Client: The target is a DUF6575 domain-containing protein from Mycobacteroides abscessus: MDEVVVIGSSATLSWSTPPLADLTIDETFVYYDGPKLFTAAAPSGVRFLCEWAEETDTYDRWLCTRISDQRRELLRAGATTIRDIFTHPEFELYVVTEYCDSSSRTEVEQKGPETVPDQWLPADDARLSADGGR

The starting design is a 91-residue minibinder: SEEYEELQKLKREYEELLQEAMKAYKENPTEENYQKTKETAVELFIIYGMTEEEAEKYAEELIKKAMGGLSVKGVVYQILLANGLLDPANQ

A model of the two together, with the target as the first chain:
């Protein structure tokens, strides 16, 4: 009923390739010149955890995987490393390549977690500092 | 808050200075440009909360990786993430 004020591109990602199309960011865990670790929801309600993996002059690269509410709570609490979400995903793991030189075109590749280069994964033992108790 | 916003502005300013210094070093890799880039990165990491010793170590890592083709912004992000310095809930 009440309209939620939405701030710029953080509300709807410009990603255009299914299954990572038309995502709306619903929780940002890490901000560094824009959201860098966040959950985003598809119109279907499926939620993805998305983590910025690398940047070049021509593209940004993201790791994305569907995440359950239960696992998101563990991540928020610091009970799991960020890296573990992507090395032991509950669902399919995707690599999104977001090109800088087009109309925000994206390419999506489903990838086996064992095949993800180490340089794309979050640093070992990185965890969120869950400070949600007061 | 005003303190939080002022700190974020300072971080962004030093990130821009670092990108400019690193670009200059890539274009003209002199000792002077190296030291300017390293000093700027050290200051940025200290602003984020590192000790000087940690900041010097990570500044050297950053320059090595950026010369290897990784973006300055990406390397800064990963270093800060690994050190627990990118938690928006603690701002």
């Amino acid at each position: 009923m009440d309209e939620v004020v939405v701030i710029g591109s953080s509300a709807t990602l410009s990603w255009s390739t299914p299954p990572l199309a038309d995502l709306t960011i619903d929780e940002t865990f890490v901000y560094y010149d824009g959201p860098k670790l966040f959950t985003a929801a598809a119109p279907s309600g499926v939620r993805f955890l998305c983590e910025w993996a690398e940047e070049t002059d021509t593209y940004d690269r993201w790791l994305c995987t569907r995440i359950s509410d239960q696992r998101r709570e563990l991540l928020r609490a610091g009970a799991t490393t960020i890296r573990d979400i992507f090395t032991h995903p509950e669902f399919e793991l995707y690599v999104v390549t977001e090109y800088c030189d087009s109309s925000s075109r994206t390419e999506v590749e489903q990838k086996g977690p064992e095949t993800v280069p180490d340089q794309w994964l979050p640093a070992d033992d990185a965890r969120l500092s869950a400070d949600g108790g007061r | 808050s005003e303190e939080y916003e002022e700190l974020q502005k300072l971080k962004r300013e030093y990130e821009e200075l670092l990108q400019e210094a690193m670009k200059a070093y890539k274009e003209n890799p002199t000792e002077e440009n190296y030291q300017k880039t390293k000093e700027t990165a050290v200051e940025l990491f200290i602003i984020y909360g590192m000790t000087e010793e940690e900041a010097e170590k990570y500044a050297e890592e950053l320059i090595k990786k950026a010369m290897g083709g990784l973006s300055v912004k990406g390397v800064v992000y990963q270093i800060l993430l690994a050190n627990g310095l990118l938690d928006p809930a603690n701002q």

Where do they meet?

Consultant: The site includes target strand residues E27 to Y31, K36 and E51 to E55, loop residues Y32 and D33, and much of Q119 to A130. The binder's fourth helix lays K73, V76 and Y77 against target Y32, and L81 against target V30 and I82. All structures and effects on binding here are computed, not measured.

Client: What happens with E15F/K73M/V76A in the binder?

Consultant: The calculation strongly disfavors it. Binder E15, in the first helix, hydrogen-bonds to target Y32, V76 rests on that ring, and K73 forms a salt bridge with target D33. The replacements cannot keep those polar links, which may be why no reliable pose emerges.

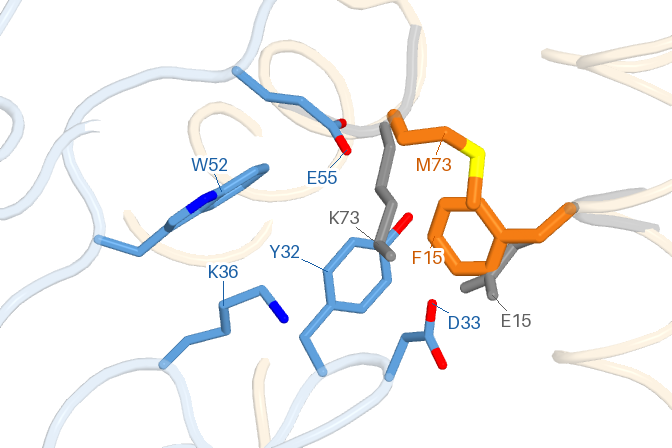
K73M and E15F overlaid on the earlier pose, with old side chains gray, new ones orange, and target residues including Y32 and D33 blue. Each close-up shows one of several predicted models, with close polar atoms joined by dashes; some don't hold up in repeat predictions, and the text doesn't count them.

Client: And Q78I/L80V/A82L?

Consultant: It is also strongly disfavored, with no dependable placement. The original fourth-helix residues only graze the target, around W52, Y32 and A123, so their contacts do not explain the loss.

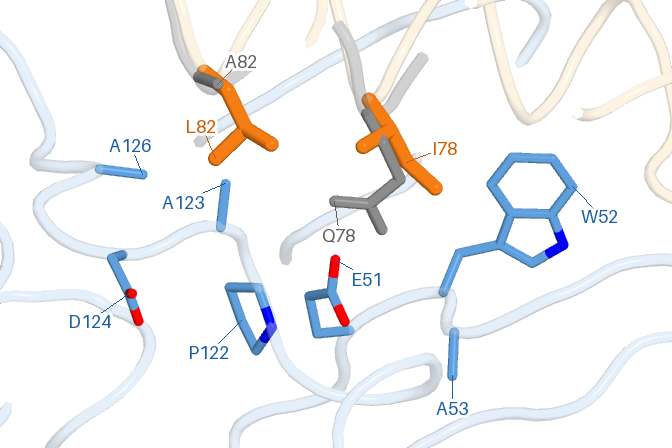
Q78I and A82L on the earlier pose, near target W52, P122 and A123.

Client: How about R12K/V76I?

Consultant: This is favored and becomes the best design so far. Binder I76 meets target Y32 as valine does, perhaps more snugly with its extra carbon. Position 12, in the first helix, has no steady contact either way, though the two effects cannot be separated.

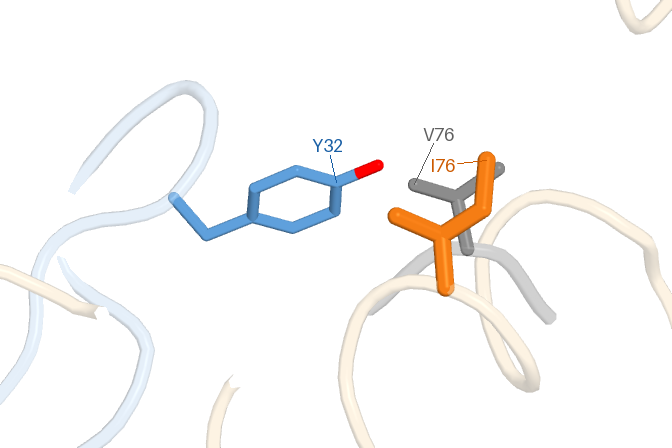
V76I beside target Y32.

Client: Keeping those, what does E15D/L80R/A89Y do?

Consultant: It is heavily disfavored, and the pose becomes uncertain. The shorter aspartate may not reach target Y32, arginine puts a charge near that ring, and tyrosine may crowd target T28 and Y31, where binder loop residue A89 sits.

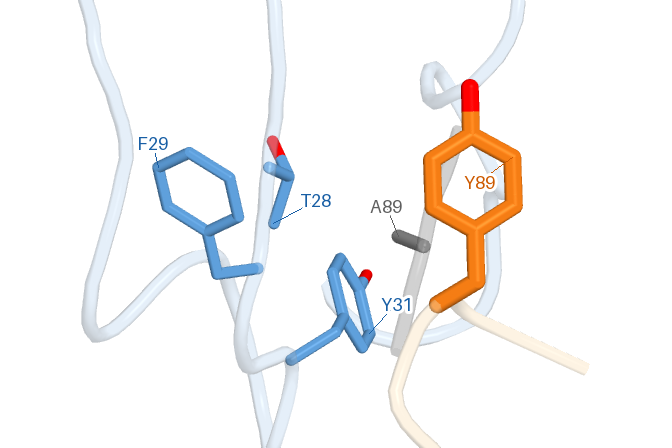
A89Y with target T28, F29 and Y31.

Client: What about Y48F/Y77Q/A89K?

Consultant: The calculation strongly disfavors it and finds no trustworthy pose. Binder Y77 nestles among target Y32, K36 and W52 and hydrogen-bonds to E51, packing that glutamine probably cannot reproduce. The changes at A89 and at second-helix Y48, which brushes target Y32, may contribute.

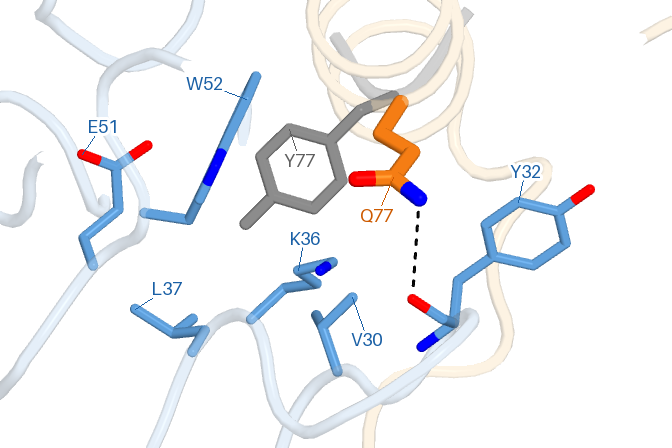
Y77Q among target Y32, K36, E51 and W52.

Client: And Q78S/L85N/N90S?

Consultant: It is disfavored by a wide margin. Binder Q78 here hydrogen-bonds to the backbone of target A123, a reach serine probably lacks. Loop residues 85 and 90 also lose faint contacts, leaving none of the three steadily engaged.

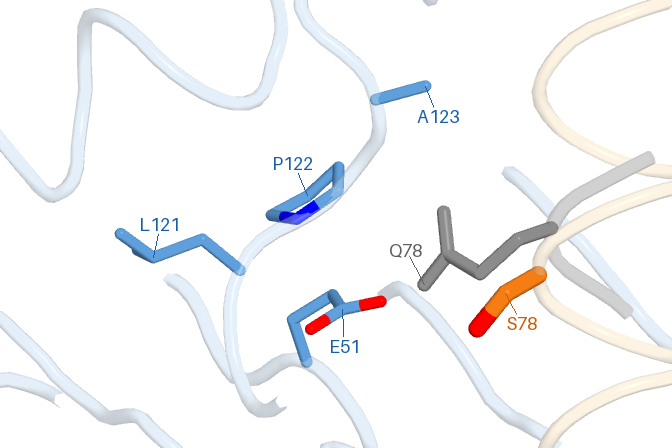
Q78S near target L121, P122 and A123.

Client: How does Y48V/L80M/L85Y fare?

Consultant: It is strongly disfavored, without a credible pose. Binder Y48 and L80 only skim target Y32, as L85 does target R134, so the contacts leave the cause unclear.

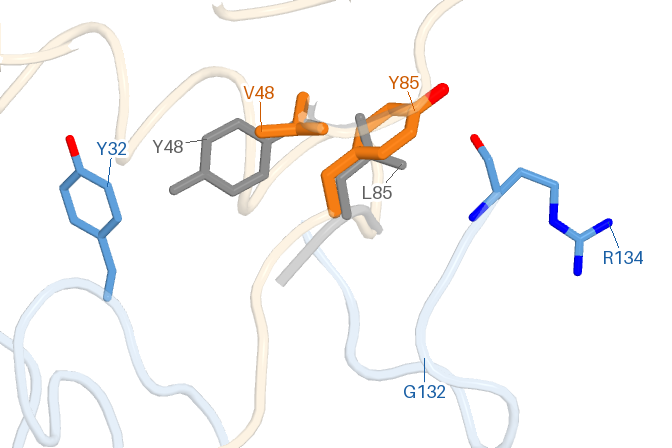
L85Y and Y48V on the earlier pose, with target Y32, G132 and R134.

Client: What of Y48W/L70F/I76R?

Consultant: That design is disfavored. Binder W48 gains packing against target Y32, and loop residue F70 keeps leucine's contact with target Q119. R76 trades packing on Y32 for a hydrogen bond, possibly a poor exchange beside an aromatic ring.

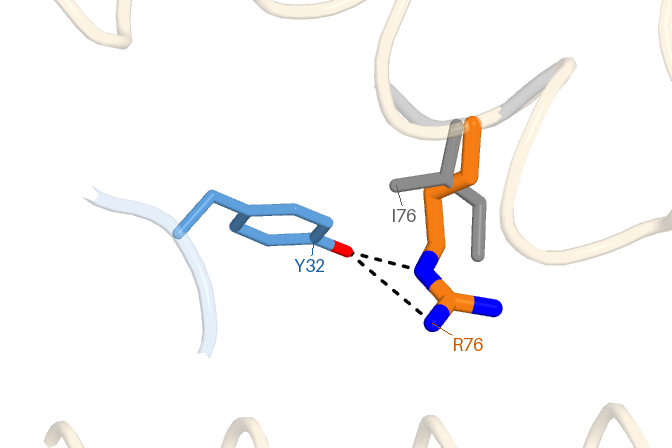
I76R beside target Y32.

Client: And K73L/I76L/D87E?

Consultant: The calculation heavily disfavors it, and its placement is unreliable. Leucine cannot replace the salt bridge from binder K73 to target D33. Reshaping I76 against target Y32 may also cost something, while loop residue D87 has only light contacts to lose.

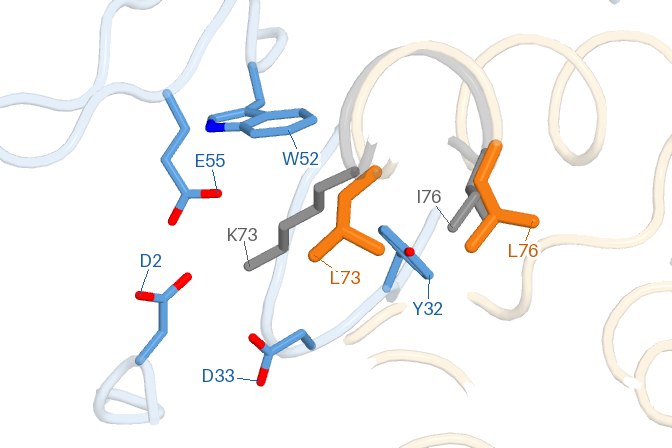
K73L and I76L on the earlier pose, near target Y32, D33 and W52.

Client: What does L85Q/N90Q give?

Consultant: It is disfavored, and the binder shifts. Neither glutamine keeps the original glancing contacts with target R134 and T28, though such small losses hardly explain the result.

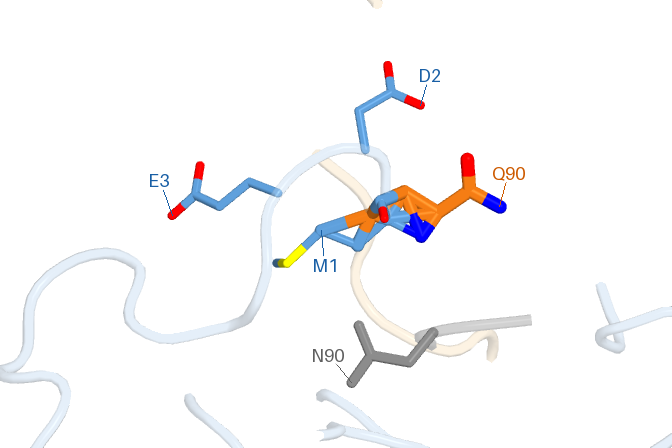
N90Q with the old binder laid onto the new pose, near target M1, D2 and E3.

Client: How about E16K/G74I/G84I?

Consultant: It is strongly favored, making it the best design so far. In the fourth helix, G74 scarcely reaches target W52, whereas I74 covers W52, A53 and E54. In the loop, I84 exchanges glycine's backbone hydrogen bond with target R134 for packing against S129 and A130. Both isoleucines plausibly fill space that glycine leaves empty, while first-helix position 16 stays without steady contact. The pose shifts too, with binder S71 gaining a hydrogen bond to target E55 and L81 moving from target A126 to P122. No single change can claim the gain.

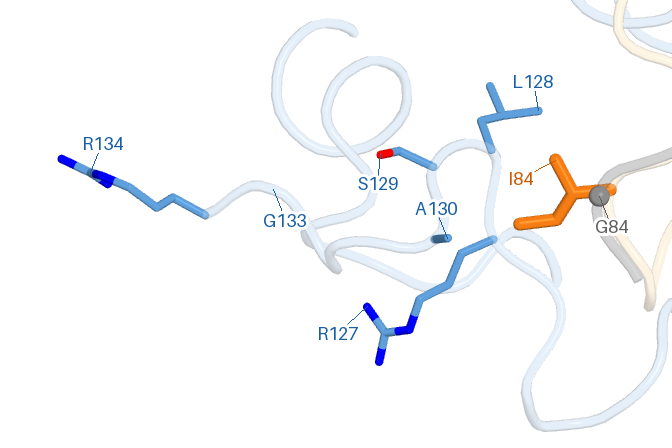
G84I with target S129, A130 and R134.

Client: Building on that, what about Y77F/Q78L?

Consultant: The pair is strongly disfavored. Binder F77 keeps the ring packing but loses tyrosine's hydrogen bonds to target E51 and the K36 backbone. L78 loses glutamine's bond, which in this pose goes to the backbone of target Q119. Nonpolar contact apparently cannot replace these links.

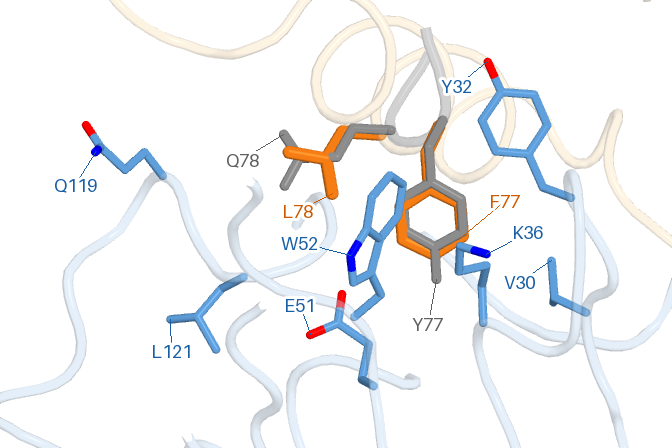
Y77F and Q78L with target K36, E51 and Q119.

Client: And Y77F/L80Q?

Consultant: The calculation disfavors it. Binder F77 packs broadly and Q80 closes in on target Y32, but the hydroxyl's bonds are gone, the pose moves, and K73 loses its salt bridge to target D33. Retaining Q78 may be why the penalty is smaller.

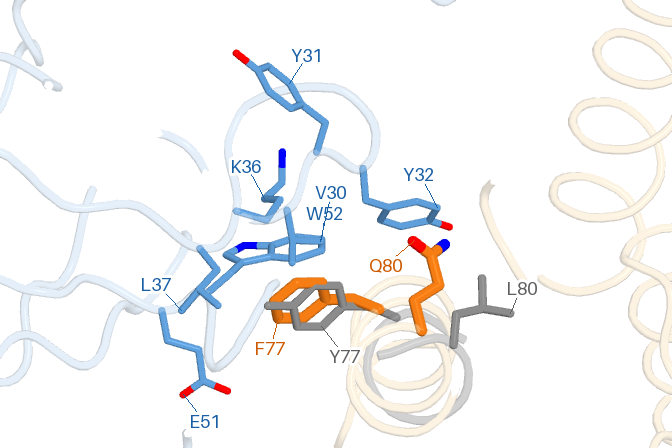
Y77F and L80Q with target Y32, K36 and E51.

Client: What happens with K73R/P88N/A89P?

Consultant: It is favored and takes over as the best design so far. Binder R73 gives up packing on target Y32 but forms salt bridges with both D33 and E55, as suits arginine's broad charged group. In the loop, N88 keeps target F29 and loses V30, while P89 settles against T28 and Y31, where alanine has no steady contact in the preceding pose. The credit may be shared.

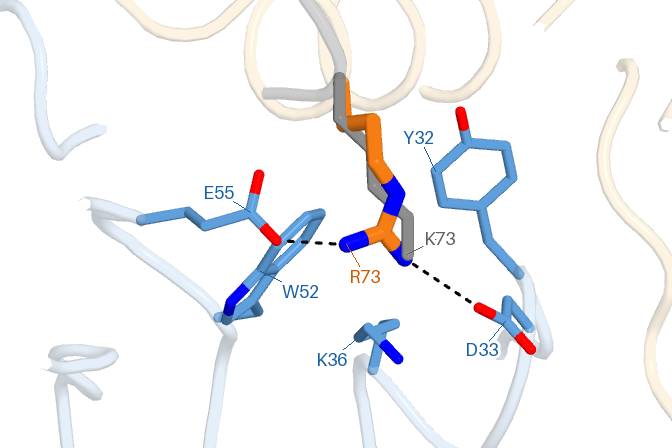
K73R among target D33, W52 and E55.

Client: With those carried forward, how does I74F/I76T/N88L do?

Consultant: It is heavily disfavored. Binder F74 touches the same residues as isoleucine, but T76 nearly leaves target Y32 and L88 loses F29. The pose shifts, perhaps from phenylalanine's bulk, separating binder Y77, L81 and L86 from their respective links to target E51, I82 and V30. New contacts elsewhere do not compensate.

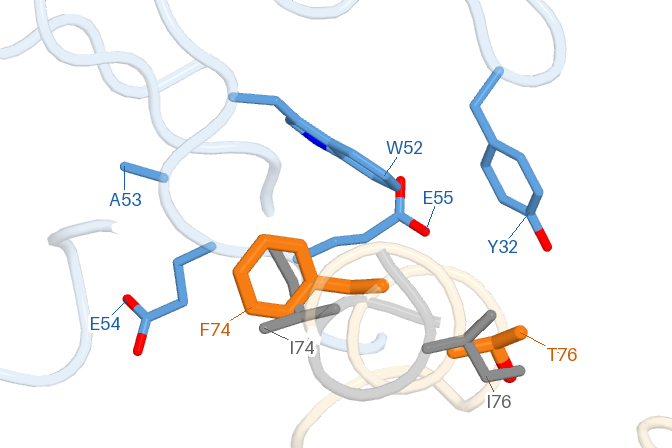
I74F and I76T near target Y32, W52 and E54.

Client: And Y77R/N90Y?

Consultant: This is strongly disfavored, with no convincing pose. Flexible, charged arginine probably fits poorly where the binder's Y77 ring sits. Replacing N90 may also disturb its hydrogen bond to the backbone of target T28.

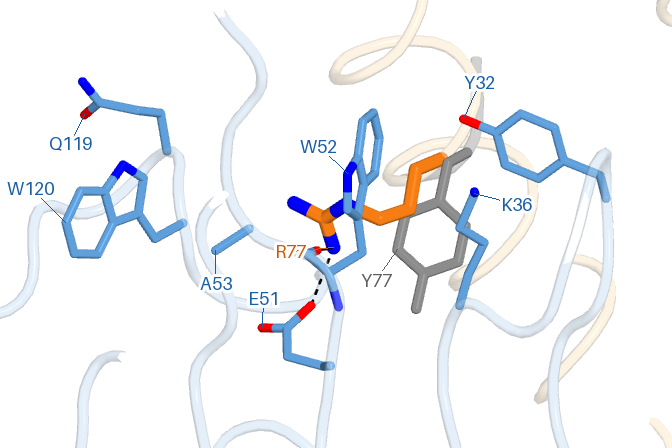
Y77R among target Y32, K36, E51 and W52.

Client: What about I74V/I84L?

Consultant: The calculation is about neutral, so the best design so far stands. Binder V74 loses target A53 but keeps W52, E54 and E55, while L84 adds target L128 to S129 and A130. Similar aliphatic side chains seem tolerated, at least together.

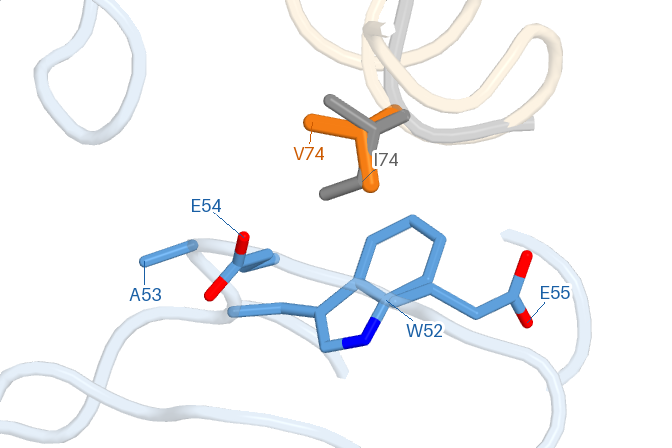
I74V beside target W52, A53, E54 and E55.

Client: How does S71H/Y77V/I84R turn out?

Consultant: It is disfavored by a large margin and cannot be placed reliably. Valine lacks the ring and hydroxyl of binder Y77, histidine may disrupt the S71 bond to target E55, and arginine puts charge where I84 packs. Any of these could matter.

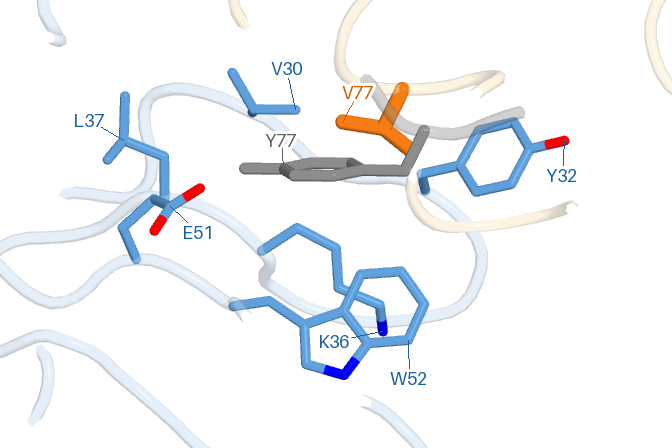
Y77V with target Y32, K36, E51 and W52.

Client: And Y77I/P89Y?

Consultant: The calculation strongly disfavors it, again leaving the pose uncertain. Isoleucine is hydrophobic but cannot make tyrosine's hydrogen bonds, and Y89 may be too large for proline's place against target T28 and Y31.

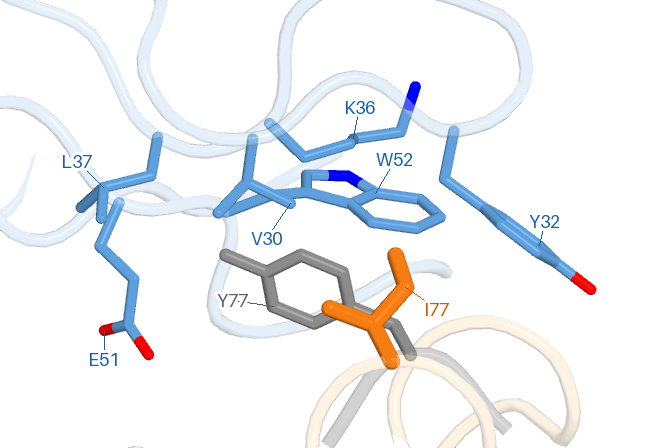
Y77I with target Y32, K36, E51 and W52.

Client: Which design is best overall?

Consultant: The one carrying R12K/E16K/K73R/G74I/V76I/G84I/P88N/A89P, which is strongly favored over the start: SEEYEELQKLKKEYEKLLQEAMKAYKENPTEENYQKTKETAVELFIIYGMTEEEAEKYAEELIKKAMGGLSVRIVIYQILLANILLDNPNQ

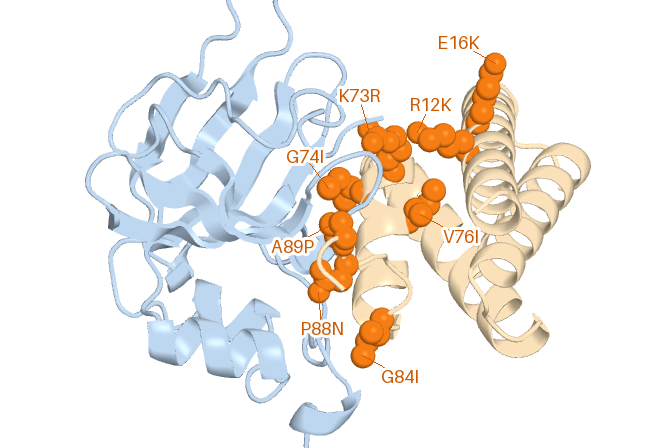
The final complex, with the target pale blue, the binder pale orange and side chains that differ from the start as orange spheres.

Client: So what does this target want from a binder?

Consultant: The predictions favor a helix that combines close packing with specific polar links. At its center is binder Y77, with its ring among target Y32, K36 and W52 and hydrogen bonds to E51 and the K36 backbone. Every design replacing it is disfavored, although each carries other changes too.

Around it, they favor a positive side chain at binder 73 facing target D33 and E55, medium aliphatic ones at 74 and 84, and isoleucine at 76 against target Y32. Binder L81 and L86 cover target V30, and compact P89 fits against T28 and Y31. Binder E15, S71, Q78 and N90 supply hydrogen bonds, and in the final model K12 also pairs with target D33.

The predictions argue against removing those polar links, putting polar side chains at 76, or placing bulky aromatics at 74 or 89, with the caution that each lesson comes from combined changes.